# Reading a nanobody interface on O13800

The binder covers a surface of the target, UniProt O13800, where an exposed strand runs between a hydrophobic patch and a helix bearing acidic side chains.

Target sequence: MNQVTQFSGNSANLMLYWILKSYYSRFDRIMWIDTLGTFNPAALPLPCLEKTMLVRSFDAQGLKDAVDELESNLKSSEDQAYALCIDSFSNPIGLLMAQGNISFAHAFMMTLGRKCRILTRKFRLAVYLSTSLVYIKQLHLSKPALGNSWPFCLDHSYILEDQQHNKCLVHCNQSRKDLLGCSQLFLLLKGSFTHEYLTIDFYNGTPVSVSSKLHVSPSLYHSSTLNSPS

Starting nanobody: DVQLVESGGGLVQPGGSLRLSCAASGRTFSSYAVGWFRQAPGKEREFIGAISGSGGSTYYAVSEKGRFTISRDNSKNTLYLQMNSLRPEDTAVYYCAAKEYFRAVSYSDYDYWGQGTLVTVSS

Folding the sequences together gives this model.
């Protein structure tokens, strides 16, 4: 709680459902910003849905407006705990960049990311973001989208690498120094931690189990399984 | 000021669909955030959802599990509520409401209200 956490990859939105399914009782209110139109209410328990505000915003301005709405709500209810889930953060930013003014899109993104982080420090707010991966052909690797400056807006970043049989490896990409690598994700998901990787088993798009493994480490940034088109 | 008039209510069978309209007159509709509320007999008024002045963001109380969809057409100064998979517990008077100032479009205080339209879901 009180941190900005990113999950990157094709299954990243399923982590957002897992987090809410596991922890919705810790929050008084939840805002879910759906930038893809893919929100699935069947993935969450009814008590979680009853405290959830769904926002559908398909461009960068709509995303900003939703965060401004959250800020207004936080100011009027400072003793309440909030979760903000954004699925996906990268899509509307990517669309803005595609309009040709890259400097403006980058400044917009950084301003919004900084605002999210400031809000987590000022209020009882946890922020969970999903982003896409981009494939770097020269290195045969996949990295989180949004470039080199974006991680300065994050406290934690995790990469989800899809596996066969509805499983997913979760790699720590970035964590705050005082939490020593991957331990924050493991605390979030299981109430304990390891310093390796999590394997998440999915059934019908819903996480059903989480296990940690030592020395389970396919190449973190090598992937031929990234889905087009997004 | 803005004046709001709801229409499209009526009797519908369980499982059916209904589309409500809210016609706005007065000041420029696009400068208002607008939303839908309902009040069942003996219950407090309940927020359903809202849409920003530009129409770029829609907000929903998710307990309806996606059965309701809000939209607006600023060229017609009209707000819509599409209701699907209706149940007897959806029986209520449905109100549209508007806020003059765009800042918080969720369940915050609304300044202007329509008179309401009755929806009855009964076999």

Every structure and outcome here is a model's prediction, not an experimental finding. Numbering is sequential along each chain, and residues belong to the binder unless marked as the target's.

Initially, T58 and Y60 form backbone hydrogen bonds with the target strand at R56 and L54. Y59 rests on target M53, V55 and E69, while CDR3 meets the acidic helix.

## 1. T58Y and R103T

Is T58->Y + R103->T expected to increase affinity? Yes, an increase is expected, and this mutant becomes the running best.

In CDR2, Y58 keeps the backbone bond to target R56 and adds packing against target F58. In CDR3, arginine only grazed the helix, whereas T103 hydrogen-bonds to target E69. Either mutation could be responsible.

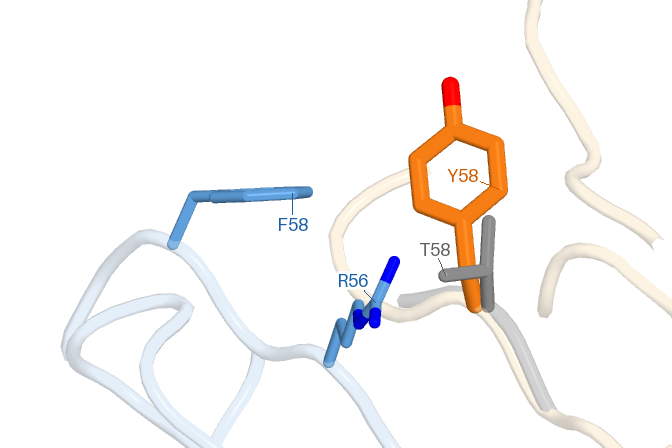
T58->Y beside target R56 and F58, with the old side chain gray, the new one orange and target residues blue. Here and below, any dashes link polar atoms that lie close in one sampled model; only those that persist from model to model count as bonds in the text.

## 2. Y58E and T103R

Should Y58->E + T103->R bind worse than the running best? No, predicted binding is about the same, and the running best stays.

E58 loses the packing on target F58 but retains the backbone bond, while R103 makes no steady contact. The lost interactions therefore seem dispensable, although a shifted pose complicates the comparison.

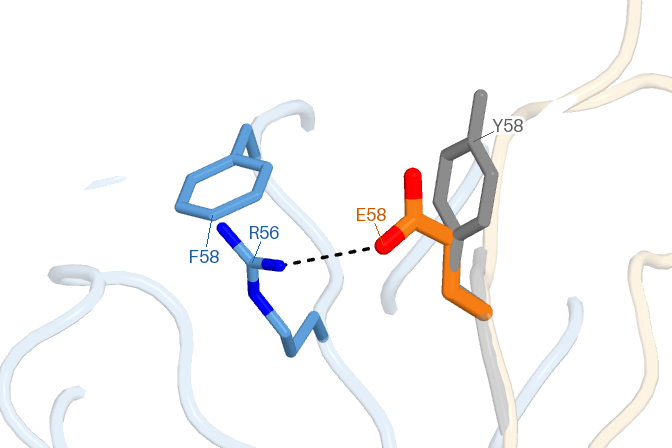
Y58->E beside target R56 and F58.

## 3. Y58T, V62I and K65W

Does Y58->T + V62->I + K65->W improve on the running best? No, predicted binding declines, so it is dropped.

T58 gives up target F58. In the framework, I62 trades target T52 for F39, and W65 moves from target L49 to P41. The bulkier pair may fit this patch poorly, but no mutation is isolated.

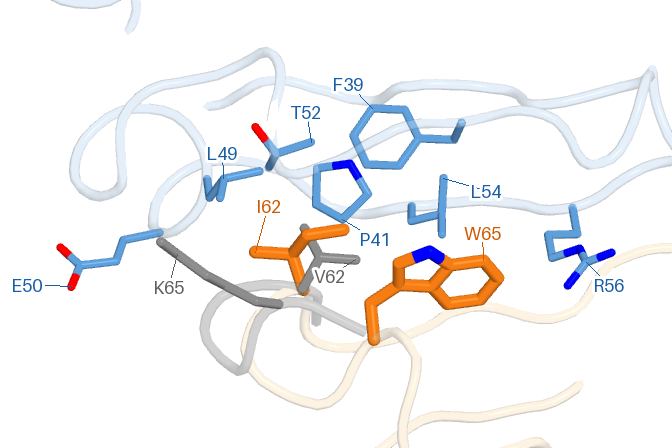
V62->I + K65->W among target F39, P41, L49, T52 and L54.

## 4. Y58T and Y107W

Is Y58->T + Y107->W expected to raise affinity? No, the prediction is a probable decrease, and neither mutation is kept.

Y107 in CDR3 had no steady contact, whereas tryptophan reaches target R29 and M53. Contacts with target F58, D65 and D68 are lost, however, which may outweigh the added packing.

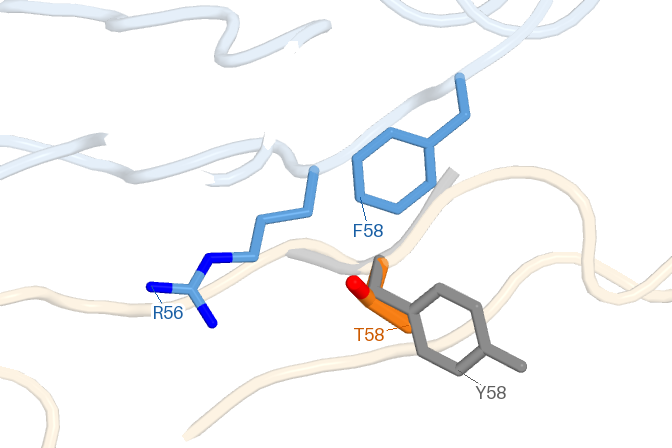
Y58->T beside target R56 and F58.

## 5. Y58E and Y101G

Should Y58->E + Y101->G weaken binding? Yes, it is predicted to be far worse and is discarded.

The binder can no longer be placed reliably on the target. Since E58 was tolerated in mutant 2, suspicion falls on G101. Y101 had no steady target contact, but its ring may support the shape of CDR3, which flexible glycine could loosen.

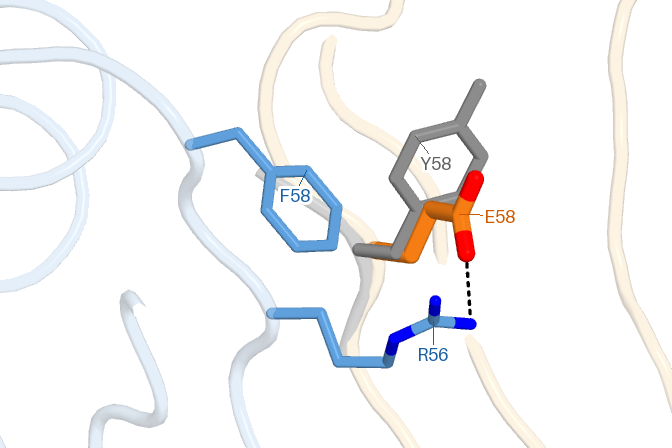
Y58->E with target R56 and F58.

## 6. S52K and S57T

Compared with the running best, does S52->K + S57->T improve binding? Yes, modelled binding improves, and both CDR2 mutations carry forward.

S52 only brushed target D65, whereas the longer, positive lysine forms a salt bridge with target E69. T57 keeps a hydrogen bond to target S57 and packs against it, but loses the bond to target G62. Charge pairing is a plausible, unproven explanation.

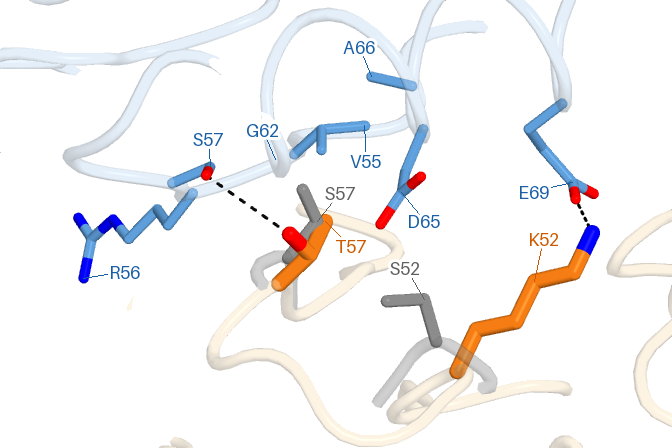
S52->K + S57->T near target S57, G62, D65 and E69.

## 7. Y58T

Is Y58->T alone expected to increase affinity? No, essentially no change is expected, and Y58 stays.

Both residues make the backbone bond to target R56, and tyrosine no longer packs against target F58 in this running best. Position 58 appears to work mainly through its backbone.

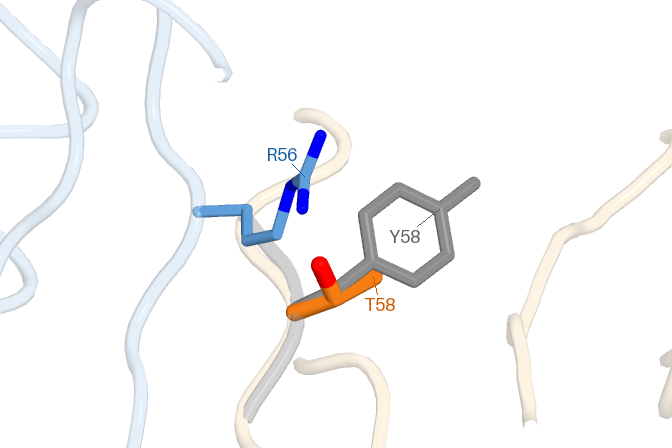
Y58->T beside target R56.

## 8. K65Y, T103R and V105M

Should K65->Y + T103->R + V105->M bind worse than the running best? No, it is predicted to be about level, and is not adopted.

Y65 exchanges target L49 for F39, P41, L54 and R56. In CDR3, M105 adds a backbone hydrogen bond to target N73, while position 103 remains marginal. These extra contacts bring no evident benefit.

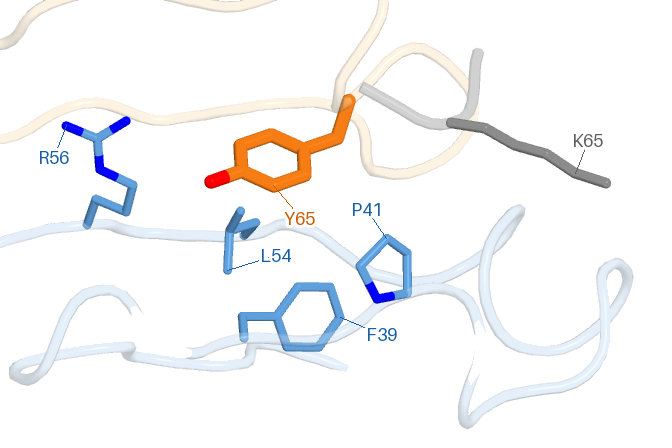
K65->Y near target F39, P41, L54 and R56, with the old binder overlaid on the new pose.

## 9. K52T, V105T and S106F

Does K52->T + V105->T + S106->F improve binding? No, computed binding falls steeply, and the mutant is dropped.

T52 loses the salt bridge to target E69, and T105 leaves that glutamate for a backbone bond to target N73. F106, unlike the serine, presses against target M53 and E69. Meanwhile Y59, Y60 and V62 each lose a packing contact, so the new ring may crowd the central interface, though the blame cannot be separated.

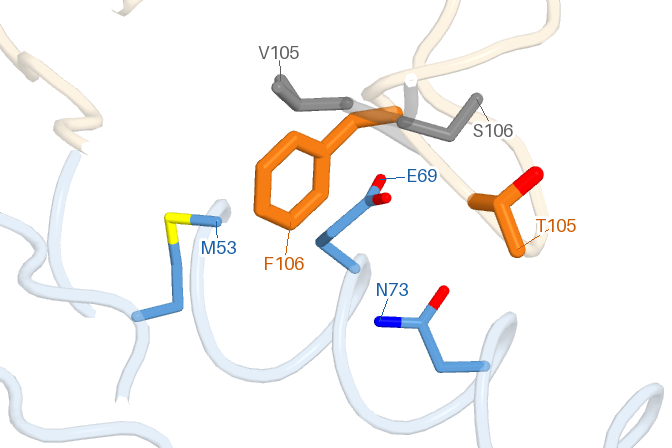
V105->T + S106->F near target M53, E69 and N73, with the old binder overlaid on the new pose.

## 10. Y59F

Is Y59->F expected to strengthen binding? No, a slight decrease is expected, so tyrosine stays.

This CDR2 ring still lies on target M53, V55 and E69, and adds target A66. However, K52 loses its salt bridge and K65 its contact with target L49. The hydroxyl may suit the polar edge of this site.

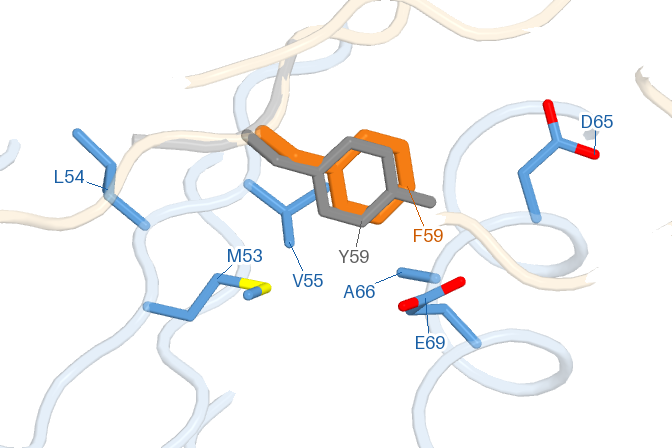
Y59->F among target M53, V55, A66 and E69.

## 11. T57S and V62L

Should T57->S + V62->L bind worse than the running best? No, it is predicted to bind better and takes over.

L62 keeps valine's contacts with target L49, T52 and L54, reaches target F39, and gains a backbone bond with target T52. The restored S57 packs less but still hydrogen-bonds to target S57. Leucine plausibly fills the hydrophobic patch better, although it is not tested alone. Shape may matter, since isoleucine also reached target F39 in the unsuccessful mutant 3.

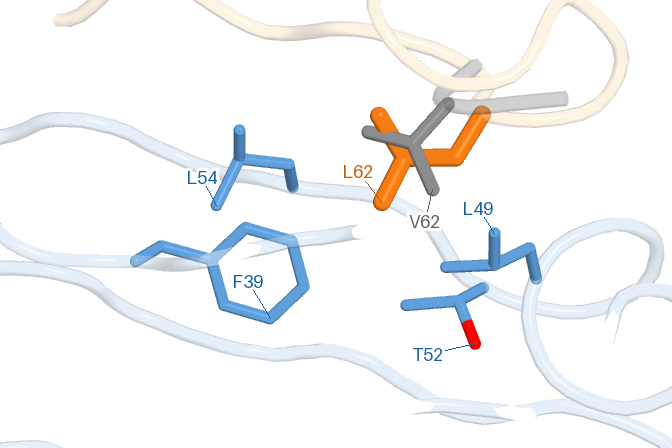
V62->L among target F39, L49, T52 and L54.

## 12. G56N and A104L

Does G56->N + A104->L improve on the running best? No, predicted binding is on a par, and neither mutation is kept.

Where glycine had no steady contact, N56 in CDR2 hydrogen-bonds to target D59. L104 in CDR3, like alanine, only skims the target. L62 loses its backbone bond, perhaps offsetting the gains.

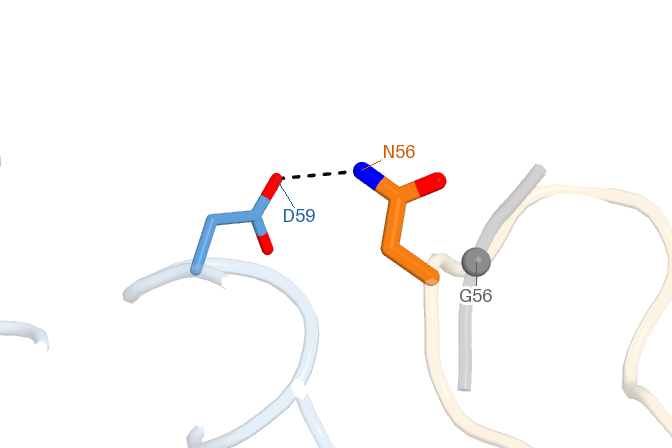
G56->N beside target D59.

## 13. Y58E and K65Y

Is Y58->E + K65->Y expected to increase affinity? No, little change is expected, and the running best stands.

E58 adds a salt bridge to target R56, while Y65 leaves target L46 for L54 and R56. The charge pair may barely repay the cost of shedding water.

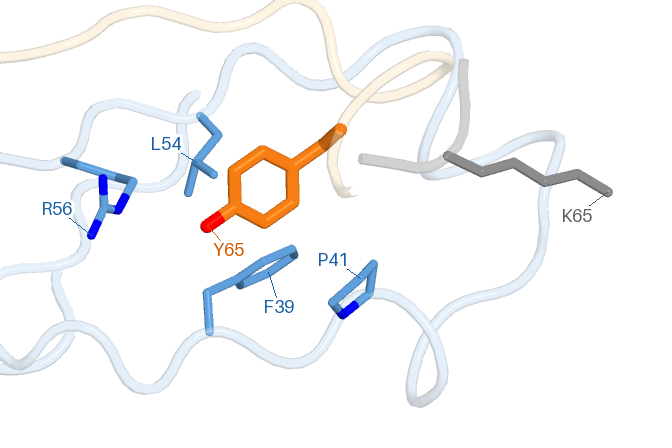
K65->Y near target F39, P41, L54 and R56, with the old binder overlaid on the new pose.

## 14. K52T and T103R

Should K52->T + T103->R weaken binding? No, it is predicted to be about the same, and is not adopted.

In this running best, K52 has no salt bridge and merely grazes target D65. Neither its replacement nor either residue at 103 makes steady contact, so the lysine looks less important than mutant 6 suggested.

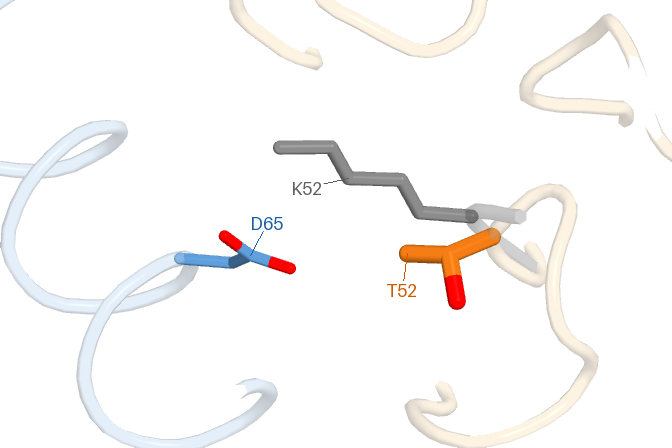
K52->T beside target D65.

## What this target wants

The overall best is mutant 11, carrying S52->K + T58->Y + V62->L + R103->T. It is predicted to bind far better than the start, with moderate confidence in the modelled interface.

Final sequence: DVQLVESGGGLVQPGGSLRLSCAASGRTFSSYAVGWFRQAPGKEREFIGAIKGSGGSYYYALSEKGRFTISRDNSKNTLYLQMNSLRPEDTAVYYCAAKEYFTAVSYSDYDYWGQGTLVTVSS

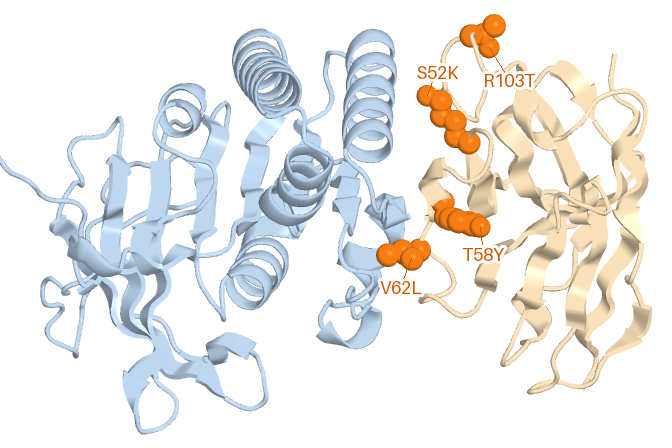
The final complex, with the target pale blue, the binder pale orange and side chains that differ from the start as orange spheres.

The predictions favor a binder that pairs its backbone at 58, 60 and 62 with target R56, L54 and T52. Around that pairing, they favor leucine at 62 on the hydrophobic patch, tyrosine at 59 across target M53, V55 and E69, and a small hydroxyl side chain at 57. The best design also retains F47 against target M53, and V105 and S106 against target E69.

Positions 52, 58 and 103 accept varied side chains, and 65 tolerates lysine or tyrosine. The combined mutants argue against glycine at 101, threonine at 105 with phenylalanine at 106, isoleucine at 62 with tryptophan at 65, and, less certainly, tryptophan at 107. Extra contacts alone do not reliably improve predicted binding.